Engineer: This site on the target is awkward. Much of it is greasy, with aliphatic side chains on neighbouring strands and a small hydrophobic loop, so a binder has to bury oily surface. Its rim is polar, though, with hydroxyls, a positive charge and exposed backbone that lose their partners in water if nothing replaces them. Here are the two chains.
Target, sulfur carrier protein CysO from Thermaceae: MPKVNLYATFRDLTGASQVEVRGRTVGEALKDLVARYPALGAELFEGEELLERVSVFLEGRDVRYLEGLATPLEEGATLDLFPPVAGGGSLGGEFGALPPWLFEAYLRSWGGEKEAEGVFRLPGARVRFAEAPPLEVGSLRIPRLRVEVEGEEAEAWWGRIALAASRGGG
Starting binder, an 81-residue helical minibinder: MRRRRREEEEAMIKILEALIKNFYEMDNDDIIEVMRYVIVELFDDSEEEIDKLIDYFRQLGKDQLLVVLEILLKKAKRRAQ

The predicted pose of the binder on its target:
Amino acid sequence: MPKVNLYATFRDLTGASQVEVRGRTVGEALKDLVARYPALGAELFEGEELLERVSVFLEGRDVRYLEGLATPLEEGATLDLFPPVAGGGSLGGEFGALPPWLFEAYLRSWGGEKEAEGVFRLPGARVRFAEAPPLEVGSLRIPRLRVEVEGEEAEAWWGRIALAASRGGG
Amino acid sequence: MRRRRREEEEAMIKILEALIKNFYEMDNDDIIEVMRYVIVELFDDSEEEIDKLIDYFRQLGKDQLLVVLEILLKKAKRRAQ
């Protein structure tokens, strides 16, 4: 069965980080997800169309560059769902277990160049990051990194950053 | 009593060090199960807090899981001092 990983506010709305779903296409899988978690309906769709700012990745590839909701799913496929970025026109969020040195390694592997501490230039975008308050659960304090992206290609880079920062570089 | 506790802490540290040495050869689920065992043995976290941590670890990619594993090792070593 395909699996859907939920991030940020989608986790809060469902209480789940991963959900197994049914469907032969991305669209079918997401509708099955919404049938189980109705609160996601208005967060994912406007009518029959996926909200423009919601990011859906199939095995690390943005479905908007594939066949969209009609994109076929193989058995065992993994989808990653990211909610819209807050703050009208800027793209940003926080990632756990992501120290600056690891994020810089990702940025450099993508052709990024350091402009200043916590600031990198990518083709068509600028990325800013700083340590955020840690996630504290039980006895552990897990560092977080706040990341913001701006520029003509910010949306594309945001998707790639969010995927790498949540699943490791690759 | 106190000596047995110390030996248990040292054993947990060695387990975590072995996880780090073999990290990229091991499946994430197996690593996480061992991490859960260590957390249960060393810390007074509630079952609910432990479940939240384990669920969080399962969401992490390989690199991020290693970061958390190193954090856990560092905290285990400080506890043993």

Analyst: On the target, L135, V137, L140 and I142 form the greasy strand surface, and A97, P99 and W101 extend it. Y106, S139 and R167 are the polar points. The binder meets them mainly with helices 3 and 4 and the loops beside them. Every structure and binding effect discussed here is a model's prediction, not a laboratory measurement.

Engineer: Take D55H/G61D/D63W first. In the parent, binder D55 has no steady contact, G61 pairs backbone to backbone with target S166, and D63 packs against target L102 and hydrogen-bonds to Y106. What happens?

Analyst: The variant comes out behind in the prediction, so the parent stays. The model settles on no dependable pose, leaving no new contacts to read. One likely factor is that tryptophan lacks the carboxylate that D63 offers Y106, but the three substitutions aren't separated.

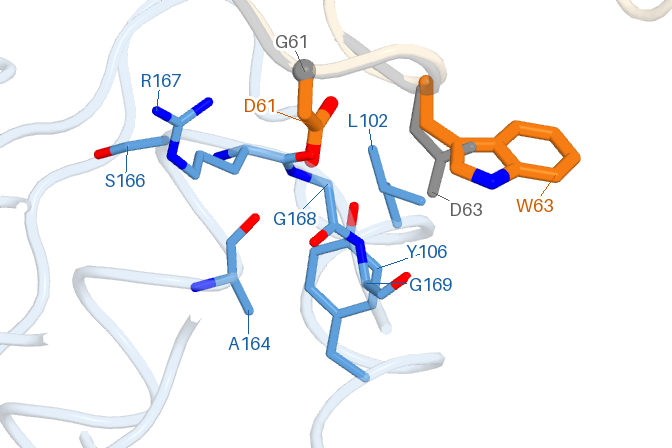
Close-up of G61D and D63W laid onto the earlier design's pose, with the old side chains gray, the new ones orange and target residues, including L102, Y106 and S166, blue. These views use one predicted model apiece and draw its polar contacts as dashes; the text follows the consensus of the predictions, so the two can differ.

Engineer: Next, L53M/G61W/D63W/Q64L. L53 in helix 3 packs on target V137 and L140. G61 and D63 are as before. Q64 in helix 4 sits on A97 and hydrogen-bonds to Y106 and to the backbone of A165.

Analyst: The modelled interface deteriorates badly, and the parent stays. Again no reliable pose emerges. Leucine at 64 can't make glutamine's side-chain hydrogen bonds, which probably contributes, though four changes share the result.

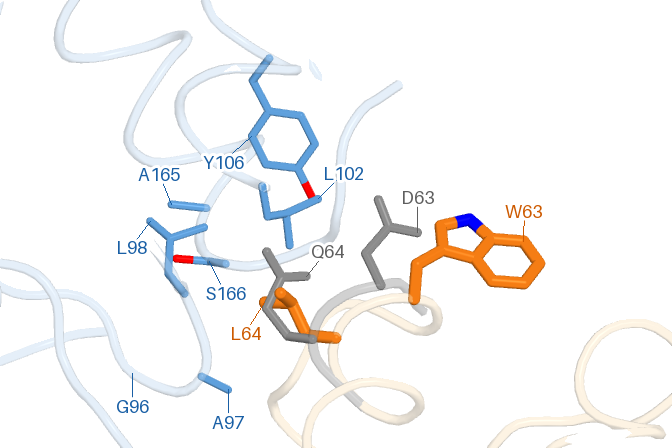
Close-up of Q64L and D63W laid onto the earlier design's pose, with target A97, L102, Y106 and A165.

Engineer: What about V68S/I71E, both in helix 4? V68 packs on target I142, and I71 on P143.

Analyst: This pair is expected to hurt, and by a large margin. The parent is kept, and the variant's pose is too uncertain to interpret. Both substitutions put polarity, and one a negative charge, where the parent has oily contacts, which is a plausible cause.

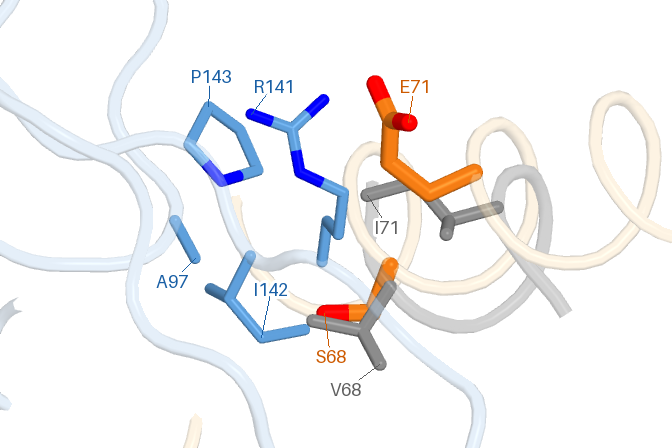
Close-up of V68S and I71E, with target A97, R141, I142 and P143.

Engineer: Now F43L/Y56K/V67P. F43, in a loop, packs on target S139. Y56 in helix 3 covers L135 and I142, and V67 in helix 4 covers A97 and P99.

Analyst: It falls far behind in the prediction, so the parent holds. There is no trustworthy pose. Lysine would bring a charge to the greasy L135 and I142 surface, a likely penalty, but F43L and V67P can't be cleared or blamed.

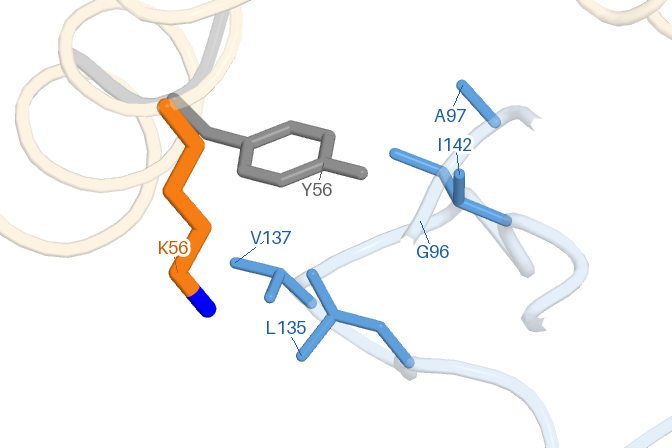
Close-up of Y56K laid onto the earlier design's pose, with target L135, V137 and I142.

Engineer: Consider N28Y/Y56F. N28, in helix 2, has no steady target contact, and Y56 packs on target L135 and I142.

Analyst: The modelled interface improves greatly, and this variant becomes the parent. Y28 now packs on target R167, and neighbouring D29 forms a salt bridge with that arginine. F56 keeps L135 and I142 and adds G96. Binder K52 also reaches V137, and Q59 pairs with R167 backbone to backbone. The gains outweigh two losses, F57's packing on L140 and Q64's hydrogen bond to Y106. Phenylalanine probably suits the greasy patch because it keeps the ring without the hydroxyl, but the two substitutions share the credit.

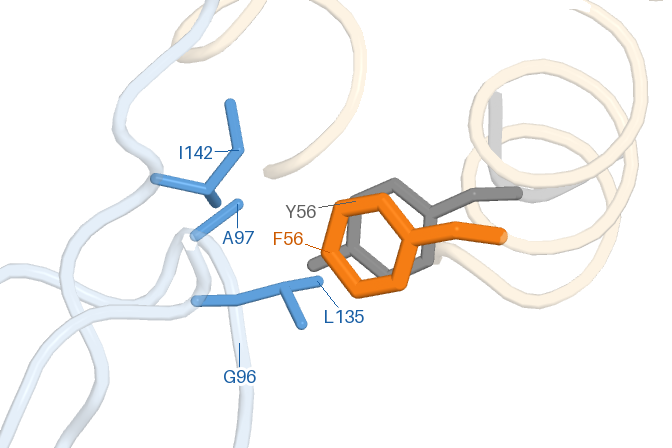
Close-up of Y56F, with target G96, A97, L135 and I142.

Engineer: From that parent, E49R/L53I, both in helix 3. E49 packs on target G138, and L53 on V137 and L140.

Analyst: The modelled interaction gets weaker, so the parent stays. R49 does gain a side-chain hydrogen bond to the backbone of G138. I53 keeps V137 but trades L140 for G138. F56 and F57 pick up packing on V137 and L140, while F43 leaves S139 and D45 loses its packing on G138 and its hydrogen bond to the backbone of S139. Those loop losses may outweigh the gains.

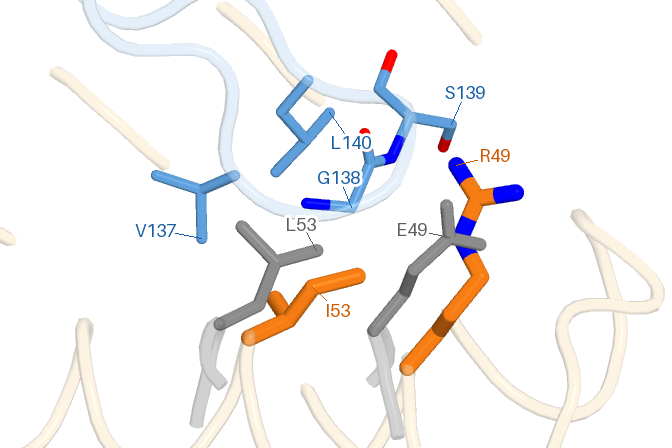
Close-up of E49R and L53I, with target V137, G138, S139 and L140.

Engineer: And F56K/F57M? F56 packs on target G96, L135 and I142, while F57 only grazes L140.

Analyst: It comes out behind, and the parent is retained. K56 keeps only a contact with V137, and M57 has none that lasts. Binder R58 also ends up near target R167, like charge beside like. Replacing a buried aromatic with a charged chain is the likelier problem, though F57M is not isolated.

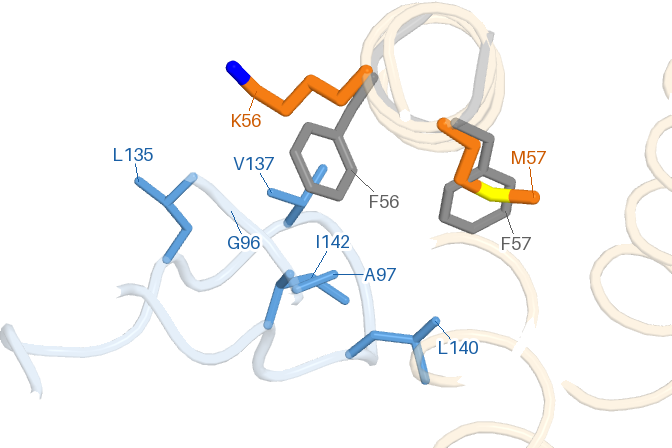
Close-up of F56K and F57M, with target G96, L135, V137, L140 and I142.

Engineer: Then D29E/L60Q/I71W/L72W. D29 holds the salt bridge to target R167, L60 packs on A97, I71 packs on P143, and L72 just brushes L140.

Analyst: The prediction puts it far behind, and the parent remains. No pose can be relied on. Two bulky tryptophans side by side may simply not fit, but D29E and L60Q changed useful contacts as well.

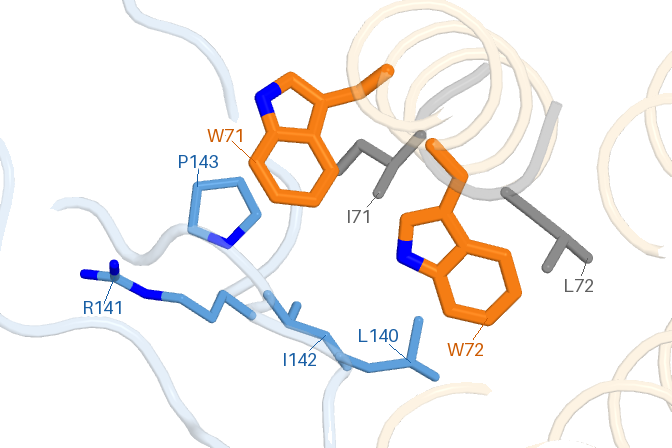
Close-up of I71W and L72W, with target L140, R141, I142 and P143.

Engineer: Try F43L/D45I/G61N, all in loops. F43 packs on target S139. D45 packs on G138 and S139, with hydrogen bonds to S139's side chain and backbone. G61 lies lightly against A165, S166 and R167.

Analyst: This one is expected to help, and it becomes the parent. L43 now packs on L140 and I45 on V137, trading polar contacts for greasy ones. N61's side chain hydrogen-bonds to Y106 and to the backbone of A164, which glycine, having no side chain, cannot do. V67 gains W101 and K75 a hydrogen bond to S139, while E49, K52 and V68 lose packing on G138, V137 and I142. The credit is shared among the three.

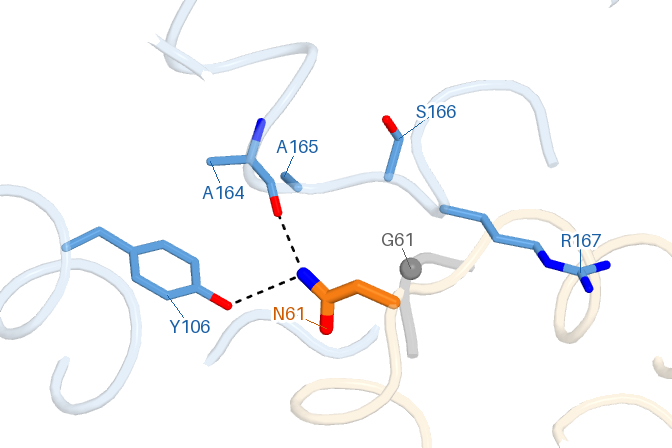
Close-up of G61N, with target Y106, A164, A165, S166 and R167.

Engineer: On this parent, E49D/L53S/I71T/L72M. E49 touches target V137 only lightly, L53 packs on V137 and L140, I71 on P143, and L72 on L140.

Analyst: The modelled interface deteriorates sharply, so the parent stands. D49 has no steady contact and S53 merely grazes V137. T71 moves from P143 to L140, where M72 still packs. V67 gains A97 and P143 and L43 gains V137, but F56 loses I142. Small, polar serine is a poor match for an oily contact, which may explain part of the drop.

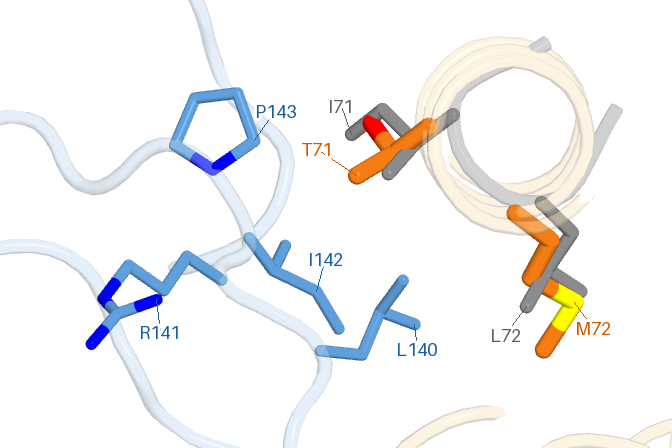
Close-up of I71T and L72M, with target L140, R141, I142 and P143.

Engineer: How does E49M/F56L/Q64R fare? E49 brushes target V137, F56 covers G96, L135 and I142, and Q64 packs on A97 and A165 while hydrogen-bonding to the backbones of G96 and A165.

Analyst: Far behind, despite some richer contacts; the parent stays. R64 keeps both hydrogen bonds and adds packing on F95 and L98, M49 packs on V137, and N61 and F57 gain contacts too. But L56 only skims L135 and I142, and I45, L60 and V67 let go of V137, A97 and W101. Losing the ring at 56 is a reasonable suspect, not a proven one.

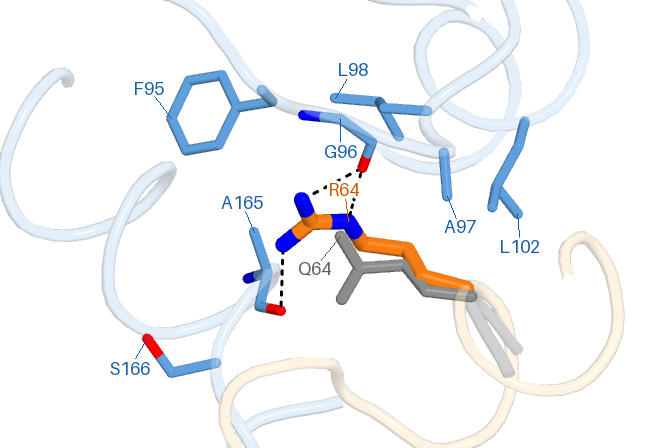
Close-up of Q64R, with target F95, G96, A97, L98 and A165.

Engineer: L66R/I71Q, both in helix 4? L66 makes no steady contact, and I71 packs on target P143.

Analyst: The modelled interaction gets weaker, and the parent is kept. R66 still touches nothing steadily, and Q71 lies only loosely near L140, R141 and P143. V67 gains P143 but loses W101, and I45 loses V137. Glutamine's polarity likely suits P143 less than isoleucine does.

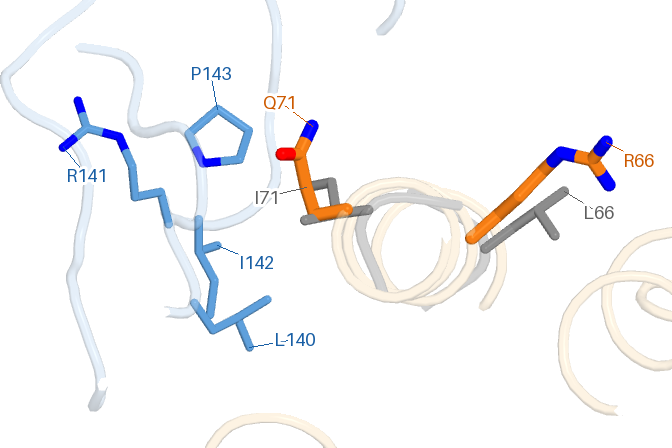
Close-up of L66R and I71Q, with target L140, R141, I142 and P143.

Engineer: E49M/I71V/K75R is milder. E49 brushes target V137, I71 packs on P143, and K75 packs on S139 with hydrogen bonds to its side chain and backbone.

Analyst: Even so, it comes out behind, and the parent stays. M49 makes only light contact with V137 and G138. V71 shifts to L140, and R75 keeps the bond to S139's side chain but not the one to its backbone. V67 gains A97 while I45 loses V137. Valine's smaller size may cost the P143 contact.

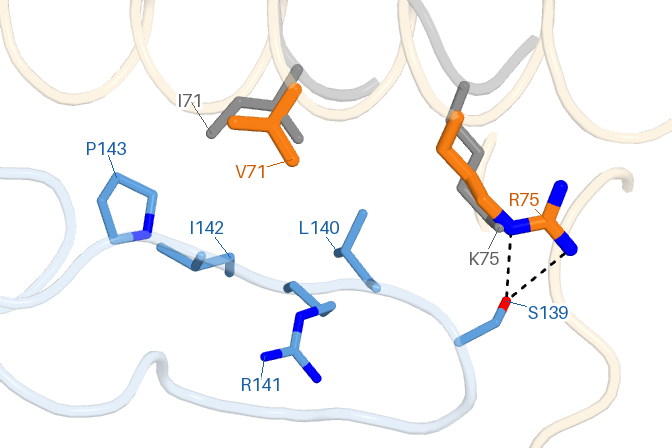
Close-up of I71V and K75R, with target S139, L140, R141, I142 and P143.

Engineer: L53V/L60S/V67I? L53 packs on target V137 and L140, L60 on A97, and V67 on P99 and W101.

Analyst: It is expected to hurt a great deal, so no change of parent. V53 keeps V137 but loses L140, and S60 just touches S166 and R167. I67 holds its contacts and adds A97, as does F56. Serine offers little greasy surface at 60, a possible reason, though the variant doesn't isolate it.

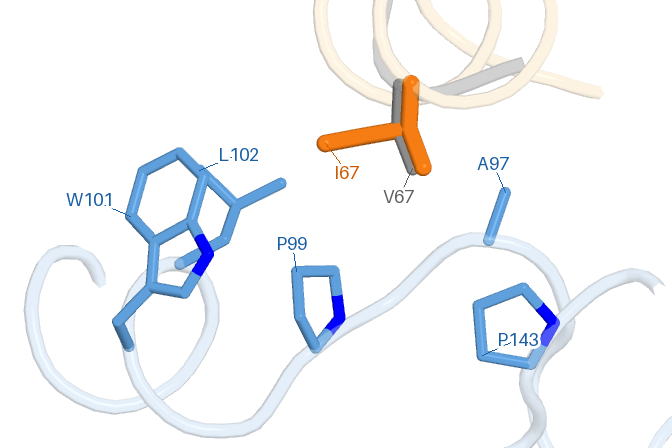
Close-up of V67I, with target A97, P99, W101, L102 and P143.

Engineer: Then E49V/F57Y/V68L/L72M. E49, F57 and V68 lightly touch target V137, I142 and A97 respectively, while L72 packs on L140.

Analyst: The prediction drops it far behind, and the parent remains. L68 actually packs better, on A97 and I142. V49 and Y57 stay marginal, M72 loosens on L140, I45 loses V137 and F56 loses L135. These modest shifts don't fully explain so large a fall.

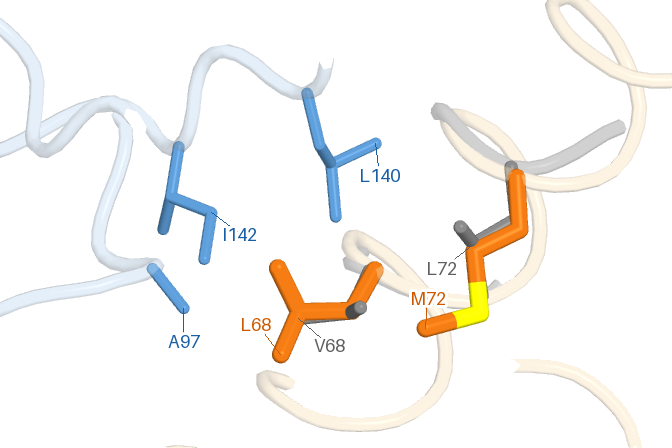
Close-up of V68L and L72M, with target A97, L140 and I142.

Engineer: R4L/I71Q revisits position 71. R4 touches nothing steadily, and I71 packs on target P143.

Analyst: The modelled interface deteriorates markedly; the parent holds. L4 remains without contact, and Q71 only skims L140 and R141, although V67 gains P143. A polar chain again seems a weak stand-in for isoleucine, but the contacts don't show what R4L adds to the loss.

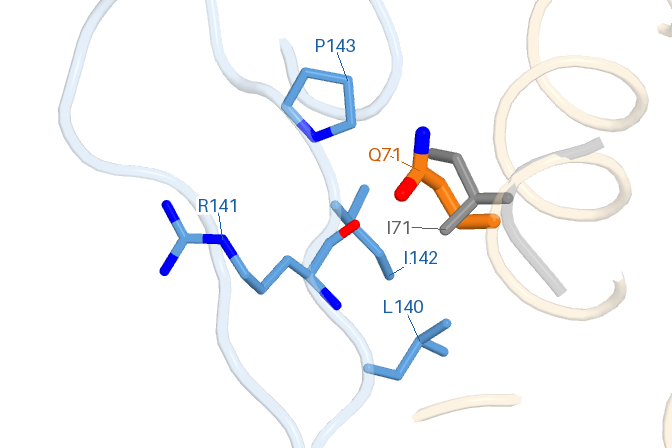
Close-up of I71Q, with target L140, R141, I142 and P143.

Engineer: Now E9L/V34G/F57L/K75E. E9 and V34 have no steady target contacts, F57 grazes I142, and K75 packs on S139 and hydrogen-bonds to its side chain and backbone.

Analyst: This variant comes out ahead, and it is the new parent. E75 keeps a hydrogen bond to S139's side chain and packs on L140, while binder R79 gains its own bond to S139. L9, G34 and L57 make no steady contact, and I45 loses V137. Glutamate can still serve the serine, but the contacts alone don't account for the gain, and the four substitutions share it.

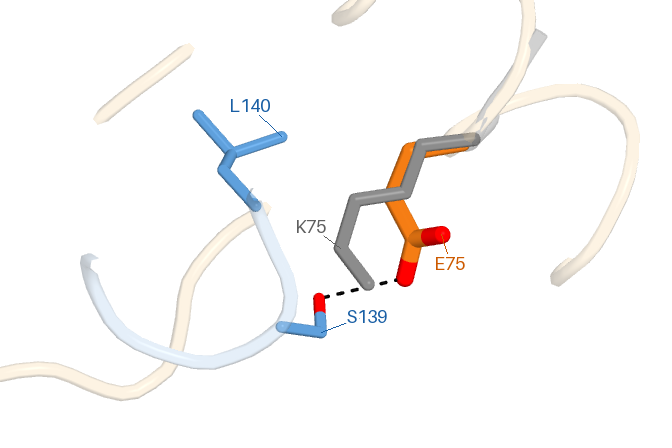
Close-up of K75E, with target S139 and L140.

Engineer: On that parent, N61F/D63F. N61 hydrogen-bonds to target Y106 and to the backbone of A164; D63 packs on L102 and also hydrogen-bonds to Y106.

Analyst: The modelled interaction gets much weaker, and the parent stays. The model finds no convincing pose. Phenylalanine side chains can't form the hydrogen bonds that both residues supply, which is the probable trouble.

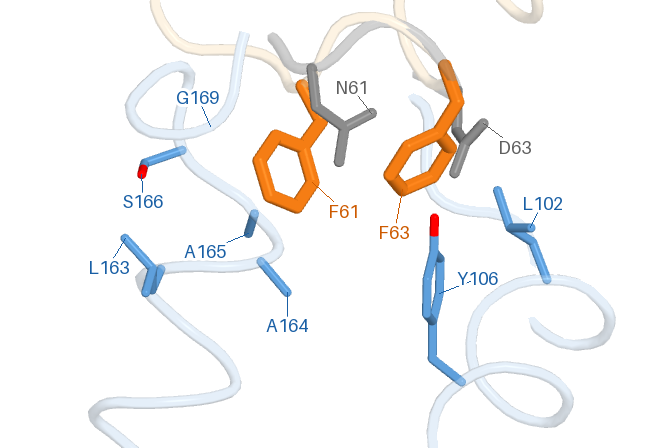
Close-up of N61F and D63F, with target L102, Y106, A164, A165 and S166.

Engineer: So which design finishes best, and what does this target want from a binder?

Analyst: The best is the parent carrying E9L/V34G/F57L/K75E on top of the earlier gains, predicted to be far better than the start.
Final binder: MRRRRREELEAMIKILEALIKNFYEMDYDDIIEGMRYVIVELLDISEEEIDKLIDFLRQLNKDQLLVVLEILLKEAKRRAQ

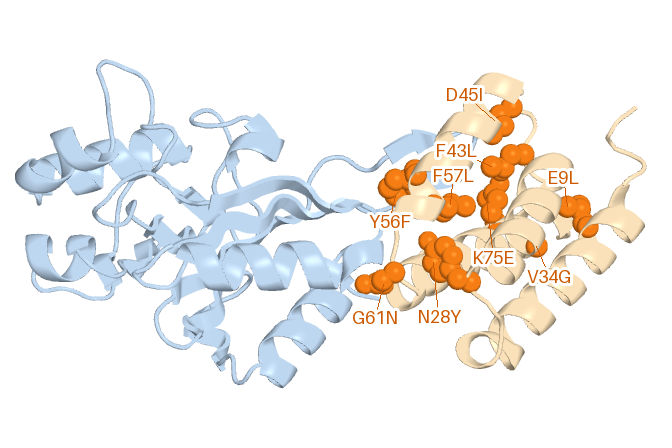
The whole final complex, with the target pale blue, the binder pale orange and the side chains that differ from the start shown as orange spheres.

Analyst: The predictions favor a greasy core with polar edges. At 56, an aromatic ring facing target G96, L135 and I142 looks best: phenylalanine is in the large gain, while lysine and leucine appear only in losing variants. Aliphatic residues suit 53, 60, 71 and 72, against V137, A97, P143 and L140. Every replacement tried there sits in a losing variant, even conservative ones, so size seems to matter as well as oiliness, though none was tested alone.

At the rim, keep D63 and N61 for Y106, and Q64 for the backbones of G96 and A165. Aromatics at 61 or 63 always accompany a loss. Y28 and D29 together engage R167, one by packing and one by charge. Near S139, position 75 wants a hydrogen-bonding chain; glutamate is in the winning combination, arginine in a losing one.

Avoid charge or extra polarity against the greasy strands, and don't count contacts alone: Q64R and V68L gained some, yet their variants fell far behind. Since most substitutions came in groups, treat these as leads to test one at a time.